# Editing an antibody against a DUF952 domain-containing protein

The target, a DUF952 domain-containing protein or one domain of it: MALIFHLTYKDAWEAAKPTGEYAAPSLVEEGFIHCSKDIPQLLKVSARLYPGDANLLVLDVDLDKLNSPIKEEPSRSGEIYPHIYGMLNADAVVRERVLKVDADGQHFLEV

The starting antibody Fv, with heavy (HC) and light (LC) variable domains: VH: QVQLKESGPGLVAPSQSLSITCTVSGFSLTDSFVNWVRQPPGKGLEWLGMIFSDGLTLYNSALKSRLSISKDNSKSQVFLKMNSLHTDDTARYYCARSERAYFKYWGQGTTLTVSS VL: DIQMTQSPASLSASVGETVTITCRASGNLYGYLAWYQQKQGKSPQLLVYYASNLADGVPSRFSGSGSGTQYSLKINSLQPEDFGSYYCQHSFILPFTFGGGTKLEIK

In silico complex, binder last:
Amino acid sequence: MALIFHLTYKDAWEAAKPTGEYAAPSLVEEGFIHCSKDIPQLLKVSARLYPGDANLLVLDVDLDKLNSPIKEEPSRSGEIYPHIYGMLNADAVVRERVLKVDADGQHFLEV
Amino acid sequence: QVQLKESGPGLVAPSQSLSITCTVSGFSLTDSFVNWVRQPPGKGLEWLGMIFSDGLTLYNSALKSRLSISKDNSKSQVFLKMNSLHTDDTARYYCARSERAYFKYWGQGTTLTVSS
Amino acid sequence: DIQMTQSPASLSASVGETVTITCRASGNLYGYLAWYQQKQGKSPQLLVYYASNLADGVPSRFSGSGSGTQYSLKINSLQPEDFGSYYCQHSFILPFTFGGGTKLEIK
């Protein structure tokens, strides 16, 4: 099972889940949904873009169930990120985890 | 200069189908996103859907069963098709180019009246 | 769907006055909000994006502010060309929805 990870606001995912498909704001803004190849990459994104934000979920996306194509594209730093070019079908999400904030304001996931 | 212009039949009977055409100039449909928005007389704005540069379409769920958006990149045209028209579909229909989810460039709009 | 409630629905003001139009969302927009002006018989024109960024060519007497579920458009020192209708629009989740509009009329 090949997984990629998407960082989302809780209320965006909760609104999308019953409809069966999800569009992050970036899909409409940029034409694709930002994902991470692994949790360490995701945590770098969360620290940079959402420091201390307690409103976040991590979605585990199963590539075998995903209906939309993936492109692996470099960031400004040259690091490769997976991008979903289309809607994320909800049944491709196999796990949801609250991205927690510790006493120092750092994001972490419970095992 | 970025321009969008809508054209349509003007008057259509209920239960019929229509096509409204958005003709664009000053930009390419292969690197832009085009939206459809309507405004009933004397009322506010309603987003209908959009087509991406790569041809992906998104629709307002309330209207999805009756709408189809398509384009012809070589003719610089975007099409809105609507089936099973109701009198409630009477409105001015706009196409608008979005960048970063906001609508900076709008056509002048075309009026559709749905009446017996 | 996120509902957008705009207030007031109509507003009368004189040239030179300062007015504020508000938009309340049924859920957090995280700043994904735009404002549009529509003059009678014309198409909408973008004023503000991402809650507070002024679109190119828009006079500096316009400003947007807010966060969470509550956003405002402020117009300082009204000019004759500012009368018309104003709409907020969110882009946080689909579908995009607009506020019901505020008609700004000359007193």
């Amino acid at each position: 099972m090949a997984l990629i990870f998407h960082l989302t606001y809780k209320d965006a995912w909760e609104a999308a889940k019953p409809t069966g498909e999800y569009a992050a704001p970036s899909l409409v803004e940029e034409g694709f949904i930002h994902c991470s190849k692994d949790i360490p990459q995701l945590l770098k994104v969360s620290a940079r873009l959402y420091p201390g934000d307690a409103n976040l979920l991590v979605l585990d996306v199963d590539l075998d169930k995903l209906n939309s194509p993936i492109k692996e594209e470099p960031s400004r730093s040259g690091e490769i990120y997976p991008h979903i070019y289309g809607m994320l079908n909800a049944d491709a999400v196999v796990r949801e985890r609250v991205l927690k904030v510790d006493a120092d304001g750092q994001h972490f996931l419970e095992v | 200069q970025v321009q969008l212009k809508e054209s349509g039949p003007g008057l259509v009977a209920p239960s019929q189908s229509l096509s409204i055409t958005c003709t664009v100039s000053g930009f390419s449909l292969t690197d832009s996103f085009v939206n459809w928005v309507r405004q009933p007389p004397g009322k506010g704005l309603e987003w209908l859907g959009m087509i991406f540069s790569d041809g992906l379409t998104l629709y307002n769920s309330a209207l999805k069963s009756r709408l189809s958006i398509s384009k012809d990149n070589s003719k610089s045209q975007v099409f809105l098709k609507m089936n099973s028209l109701h009198t409630d579909d009477t409105a001015r229909y706009y196409c608008a180019r979005s960048e970063r989810a906001y609508f900076k460039y709008w056509g002048q709009g075309t009026t559709l009246t749905v009446s017996s | 769907d996120i509902q957008m409630t705009q207030s007031p629905a109509s507003l009368s003001a004189s040239v030179g006055e300062t007015v504020t139009i508000t938009c309340r969302a049924s859920g957090n927009l995280y700043g994904y909000l735009a404002w549009y002006q529509q003059k009678q018989g014309k198409s909408p024109q973008l004023l503000v994006y991402y809650a507070s960024n002024l679109a190119d060519g828009v006079p500096s007497r316009f400003s947007g502010s807010g966060s969470g579920t509550q956003y405002s458009l402020k117009i300082n020192s009204l000019q004759p060309e500012d009368f018309g209708s104003y709409y907020c629009q969110h882009s946080f989740i689909l579908p995009f929805t607009f506020g019901g509009g505020t008609k700004l009329e000359i007193k």

The site combines a helical stretch (P25, L27, V28, E29, E30) with strand residue Y9, helix residues D11 and A12, and loop residues including E21, A23, G31 and Y85 to M87. Numbering is sequential along each chain; residues marked HC or LC are the binder's, and the rest are the target's.

Nothing here is measured in a lab: structures and outcomes alike are computed. Each trial edits the best design so far, called the reference, which changes only where stated.

## Trial 1

Q: LC F92 lies against Y9, D11, A12 and P25, and LC L94 against A23. Will predicted binding be looser after LC F92L and L94F?

A: Yes, far looser. No reliable pose emerges, so the new contacts are unknown. Losing a broad aromatic surface or crowding A23 could be responsible.

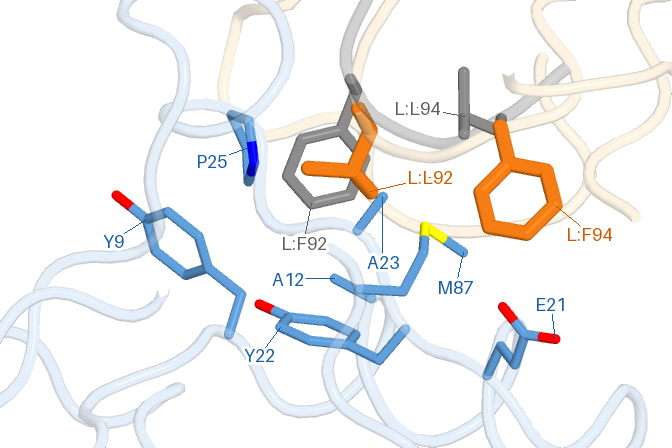
LC F92L and L94F near Y9, A12, A23 and P25, with old side chains gray, new ones orange and target residues blue. Dashes in these pictures mark polar contacts in a single prediction; the discussion ignores those that don't recur across predictions.

## Trial 2

Q: LC Y32 rests on P25. With LC Y32P, would the modelled hold be firmer?

A: No, less firm. Proline only grazes E29. It probably cannot replace the tyrosine ring against P25, and it may distort the loop.

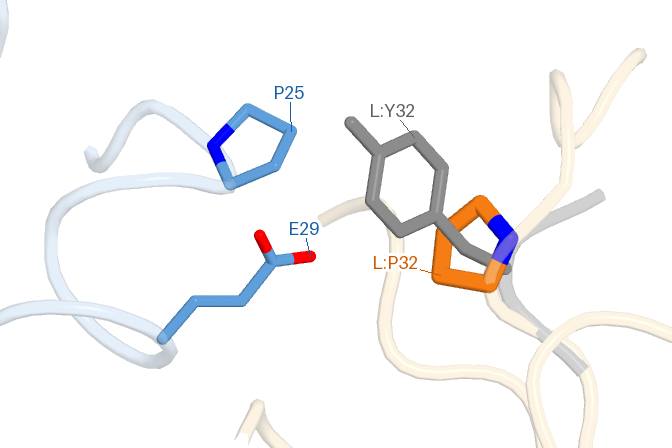
LC Y32P with P25 and E29.

## Trial 3

Q: HC R100 brushes E29, LC Y30 contacts Y9 and hydrogen-bonds to D11, and LC Y50 hydrogen-bonds to E29. Do HC R100H, LC Y30M and LC Y50K weaken or strengthen predicted binding?

A: They weaken it. Histidine still brushes E29, and lysine forms a salt bridge with it. Methionine meets Y9 and N55 but cannot supply the bond to D11, which may outweigh the new bridge.

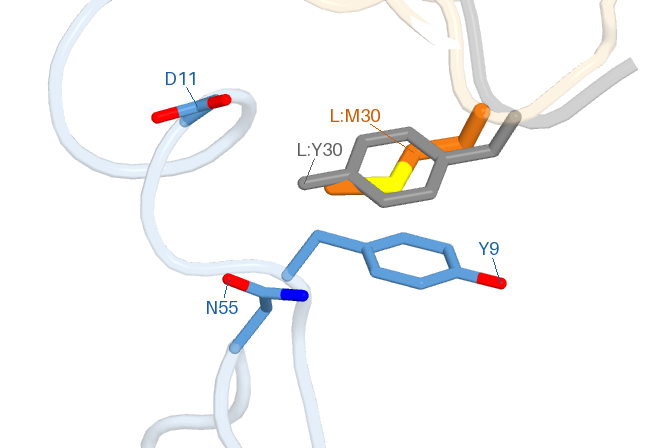
LC Y30M with Y9, D11 and N55.

## Trial 4

Q: HC F33 covers E30 and G31, while LC Y30 and LC Y50 bond to D11 and E29. Are HC F33N, LC Y30N and LC Y50N expected to increase affinity?

A: No, a decrease is expected. LC N30 retains only Y9, HC N33 and LC N50 scarcely reach the target, and HC F52 leaves G31. Asparagine seems too short to stand in for these rings, though the blame cannot be divided.

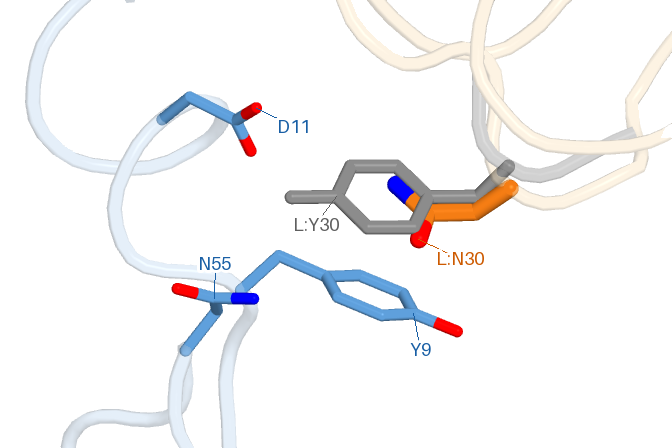
LC Y30N with Y9, D11 and N55.

## Trial 5

Q: HC R100 brushes E29, and LC Y30 touches Y9 and D11. Will predicted binding be looser after HC R100G and LC Y30R?

A: No, tighter, and this pair enters the reference. LC R30 keeps Y9 and forms a salt bridge with D11, while glycine skims V28 and E29. HC F33 slips off E30 and G31, and LC Y50 loses its bond to E29. Charge pairing or a freer HC loop might help, but neither edit is isolated.

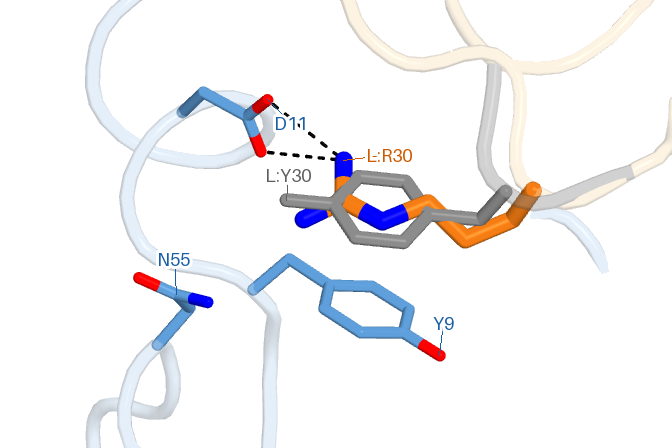
LC Y30R with Y9, D11 and N55.

## Trial 6

Q: HC F33 now grazes V28, HC F52 lies on L27 and V28, and HC Y102 grazes E29. With HC F33M, F52Y and Y102H, would the modelled hold be firmer?

A: No, less firm. Methionine still grazes V28, and histidine has no lasting contact. HC Y52 meets V28 and G31 and hydrogen-bonds to the backbone of L27 and V28. Such bonds must repay the cost of displacing water, so they need not offset losses elsewhere.

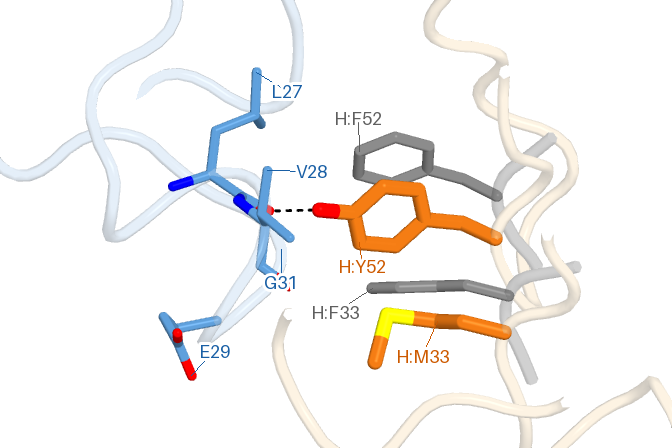
HC F52Y and F33M with L27, V28, E29 and G31.

## Trial 7

Q: HC Y102 just reaches E29. Does HC Y102F alone weaken or strengthen predicted binding?

A: Neither. Phenylalanine makes no lasting contact, although HC F33 regains E30 and G31 and HC A101 meets E29. The hydroxyl appears dispensable.

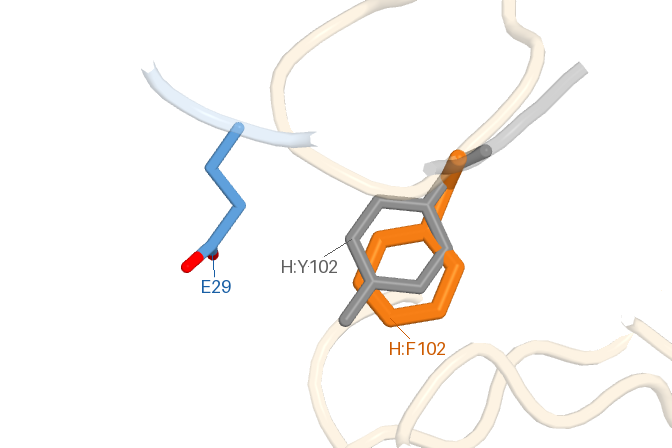
HC Y102F with E29.

## Trial 8

Q: HC L56 touches L27, and HC L58 touches M87. Are HC L56V and L58V expected to increase affinity?

A: No, a decrease is expected. HC V56 and HC F52 meet M87, but HC V58 hardly reaches it. HC M50 loses V28, and HC K64 loses its salt bridge with E21. Shortening both leucines may shift this edge of the interface.

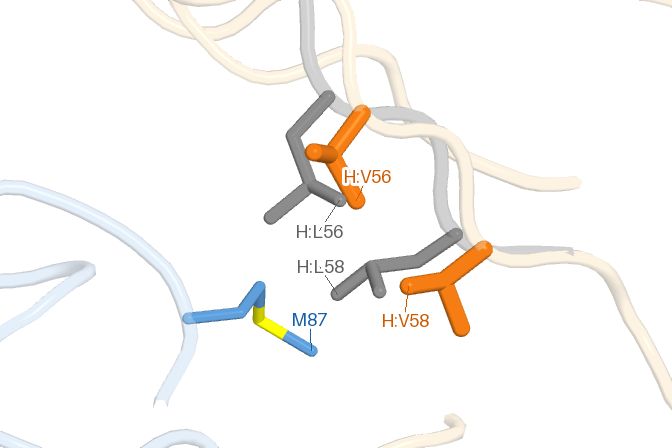
HC L56V and L58V with M87, the old binder laid onto the new pose.

## Trial 9

Q: LC F96 sits against V28. Will predicted binding be looser after LC F96L?

A: No, tighter, and the edit joins the reference. Leucine keeps V28, and HC F33 settles back onto E30 and G31. A smaller hydrophobic side chain may let the helix seat better.

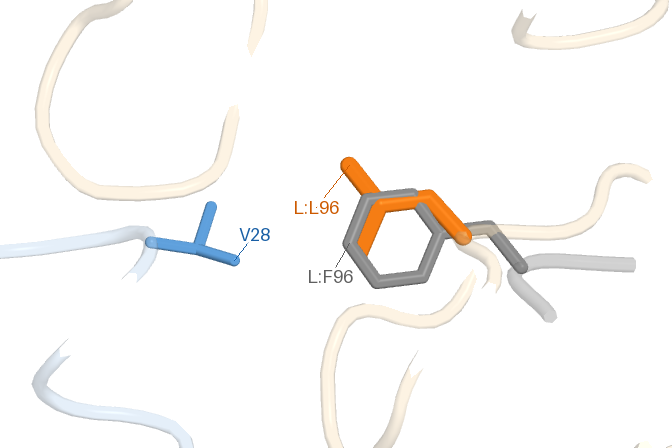
LC F96L with V28.

## Trial 10

Q: LC L94 now spans A23 and M87. With LC L94S, would the modelled hold be firmer?

A: No, less firm. Serine only skims A23, and LC I93 loses A12. A small polar group probably leaves this nonpolar patch poorly covered.

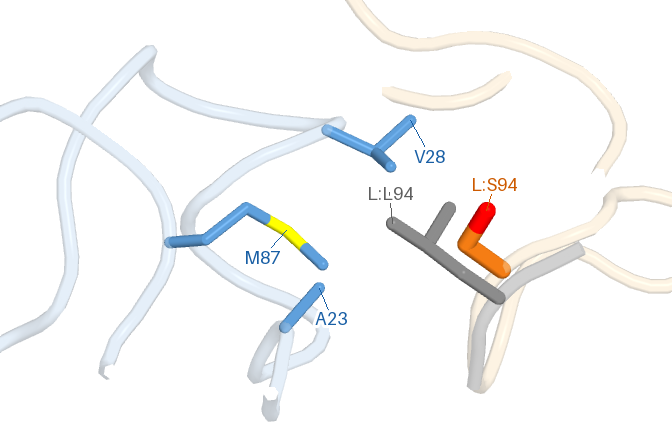
LC L94S with A23, V28 and M87.

## Trial 11

Q: HC F52 contacts L27 and G31, HC A101 contacts E29, and LC R30 lies on Y9 and pairs with D11. Do HC F52L, HC A101V and LC R30S weaken or strengthen predicted binding?

A: They weaken it greatly. Leucine keeps only G31, serine keeps only Y9, and valine meets V28 and E29. Among other shifts, LC F92 loses P25 and LC L96 loses V28. The missing salt bridge and extra bulk beside the helix are plausible causes, but neither is isolated.

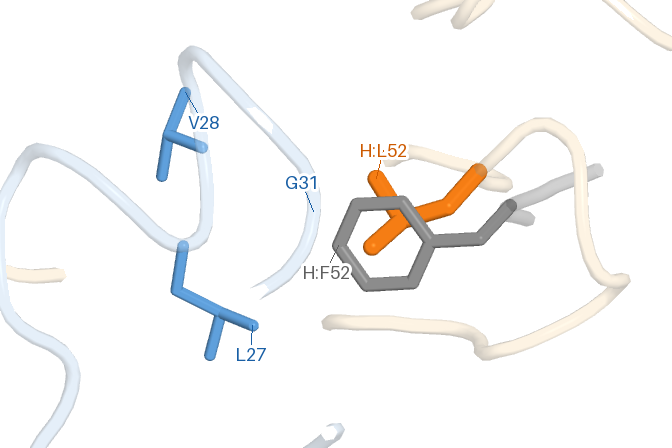
HC F52L with L27, V28 and G31.

## Trial 12

Q: HC G100 skims V28 and E29. Is HC G100R expected to increase affinity?

A: No, no change is expected. Arginine forms a salt bridge with E29, and HC A101 gains V28, yet these contacts bring no benefit. Glycine is evidently not essential in this reference.

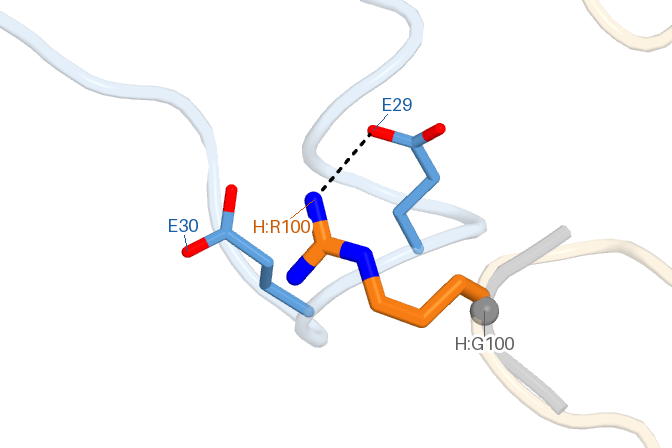
HC G100R with E29 and E30.

## Trial 13

Q: LC Y32 lies against P25 and E29. Will predicted binding be looser after LC Y32E?

A: Yes, looser. Glutamate puts a negative charge near E29, and LC I93 loses A12. Repulsion probably contributes, but proline also costs here, suggesting that the ring itself matters.

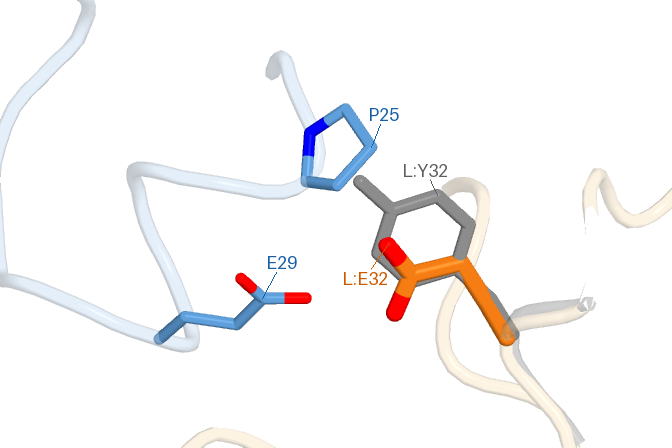
LC Y32E with P25 and E29.

## Trial 14

Q: HC L56 now touches G86, while LC L29 has no lasting target contact. With HC L56V and LC L29V, would the modelled hold be firmer?

A: No, about the same. HC V56 brushes Y85, and LC V29 stays clear of the target. This points toward HC L58V as the costlier edit in trial 8, although the reference differs.

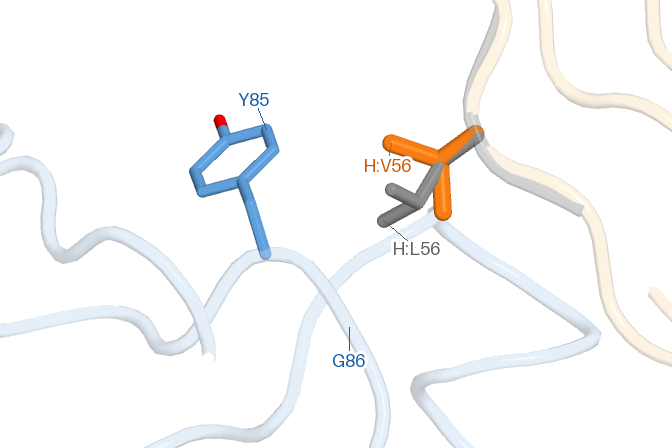
HC L56V with Y85 and G86.

## Trial 15

Q: HC V34 has no lasting target contact, HC F52 touches L27 and G31, and HC L56 touches G86. Do HC V34I, F52L and L56V weaken or strengthen predicted binding?

A: They strengthen it, and all three enter the reference. HC I34 stays off the target, HC L52 keeps G31, and HC V56 skims Y85 and G86. HC F33 and HC A101 both gain V28, so the loops may fit the helix better. No single edit earns the credit, but HC F52L is clearly tolerable in this company.

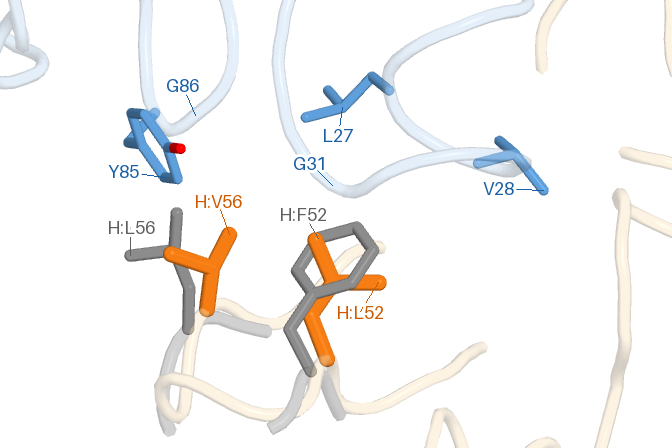
HC F52L and L56V with L27, V28, G31, Y85 and G86.

## Trial 16

Q: LC R30 lies on Y9 and pairs with D11. Is LC R30Y expected to increase affinity?

A: No, no change is expected. Tyrosine touches both residues and hydrogen-bonds to D11. Reaching D11 with a donor seems to matter more than carrying a charge, so the salt bridge alone is a doubtful explanation for trial 5.

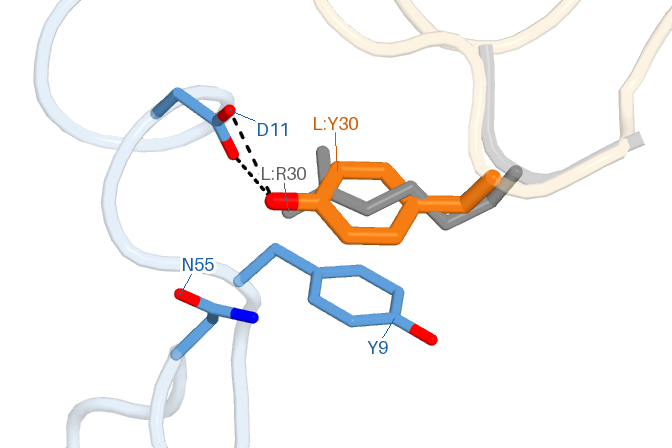
LC R30Y with Y9, D11 and N55.

## Trial 17

Q: HC V56 skims Y85 and G86, and LC R30 engages Y9 and D11. Will predicted binding be looser after HC V56L and LC R30Y?

A: No, about equally tight. Leucine rests on G86, and tyrosine bonds to D11 while touching Y9 and N55. LC F92 trades P25 for D11. HC position 56 appears to accept either side chain.

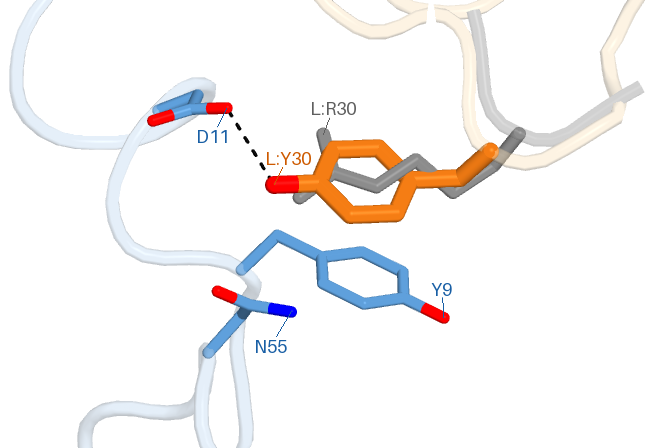
LC R30Y with Y9, D11 and N55.

## Trial 18

Q: HC F33 covers V28, E30 and G31. With HC F33L, would the modelled hold be firmer?

A: No, far less firm. Leucine only skims V28 through G31, HC A101 loses V28, and LC Y32 loses E29. The flat ring probably fits the end of the helix in a way that a branched chain cannot.

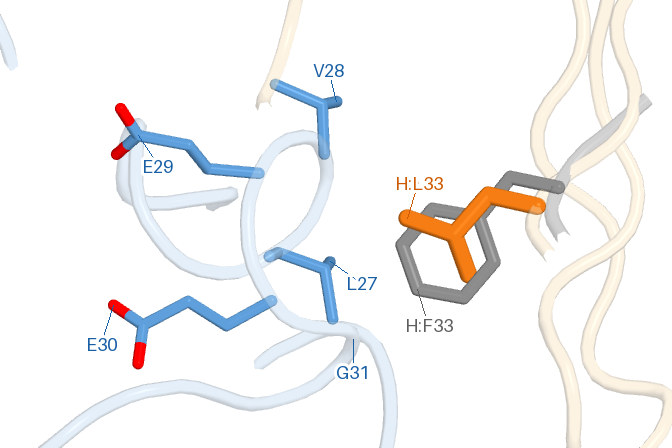
HC F33L with L27, V28, E29, E30 and G31.

## What this target wants

The best design comes from trial 15 and carries HC V34I, F52L, L56V and R100G with LC Y30R and F96L. Its modelled interface is confident, and it is predicted to bind far better than the start.

Its sequence: VH: QVQLKESGPGLVAPSQSLSITCTVSGFSLTDSFINWVRQPPGKGLEWLGMILSDGVTLYNSALKSRLSISKDNSKSQVFLKMNSLHTDDTARYYCARSEGAYFKYWGQGTTLTVSS VL: DIQMTQSPASLSASVGETVTITCRASGNLRGYLAWYQQKQGKSPQLLVYYASNLADGVPSRFSGSGSGTQYSLKINSLQPEDFGSYYCQHSFILPLTFGGGTKLEIK

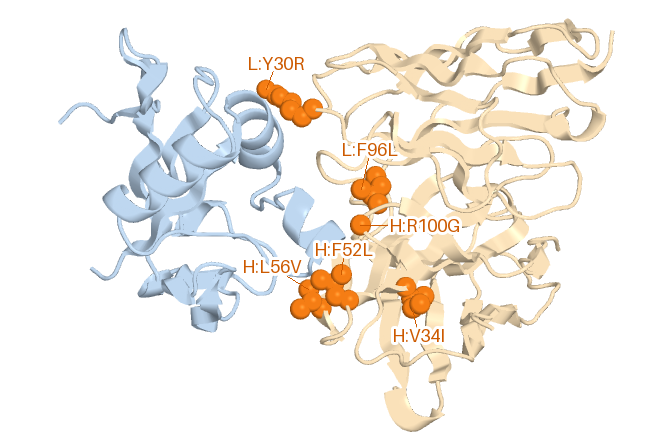
The final complex, with the target pale blue, the binder pale orange and side chains that differ from the start as orange spheres.

The predictions favor aromatic rings at HC 33, over V28, E30 and G31, and at LC 32, against P25 and E29. LC F92, spanning Y9, A12 and P25, is worth keeping, though it is tested only in a pair. LC 30 suits a long donor that reaches D11, either arginine or tyrosine.

They also favor moderate hydrophobic side chains: leucine at LC 94 for A23 and M87, leucine over phenylalanine at LC 96 and, less certainly, leucine at HC 58 and alanine at HC 101. HC 56, 100 and 102 allow some freedom.

Avoid stripping away the key rings, leaving D11 without a partner, putting serine at LC 94 or placing an acid beside E29. In these models, an added salt bridge or hydrogen bond is no guarantee of a gain, and close fit around the P25 to G31 stretch seems to matter more.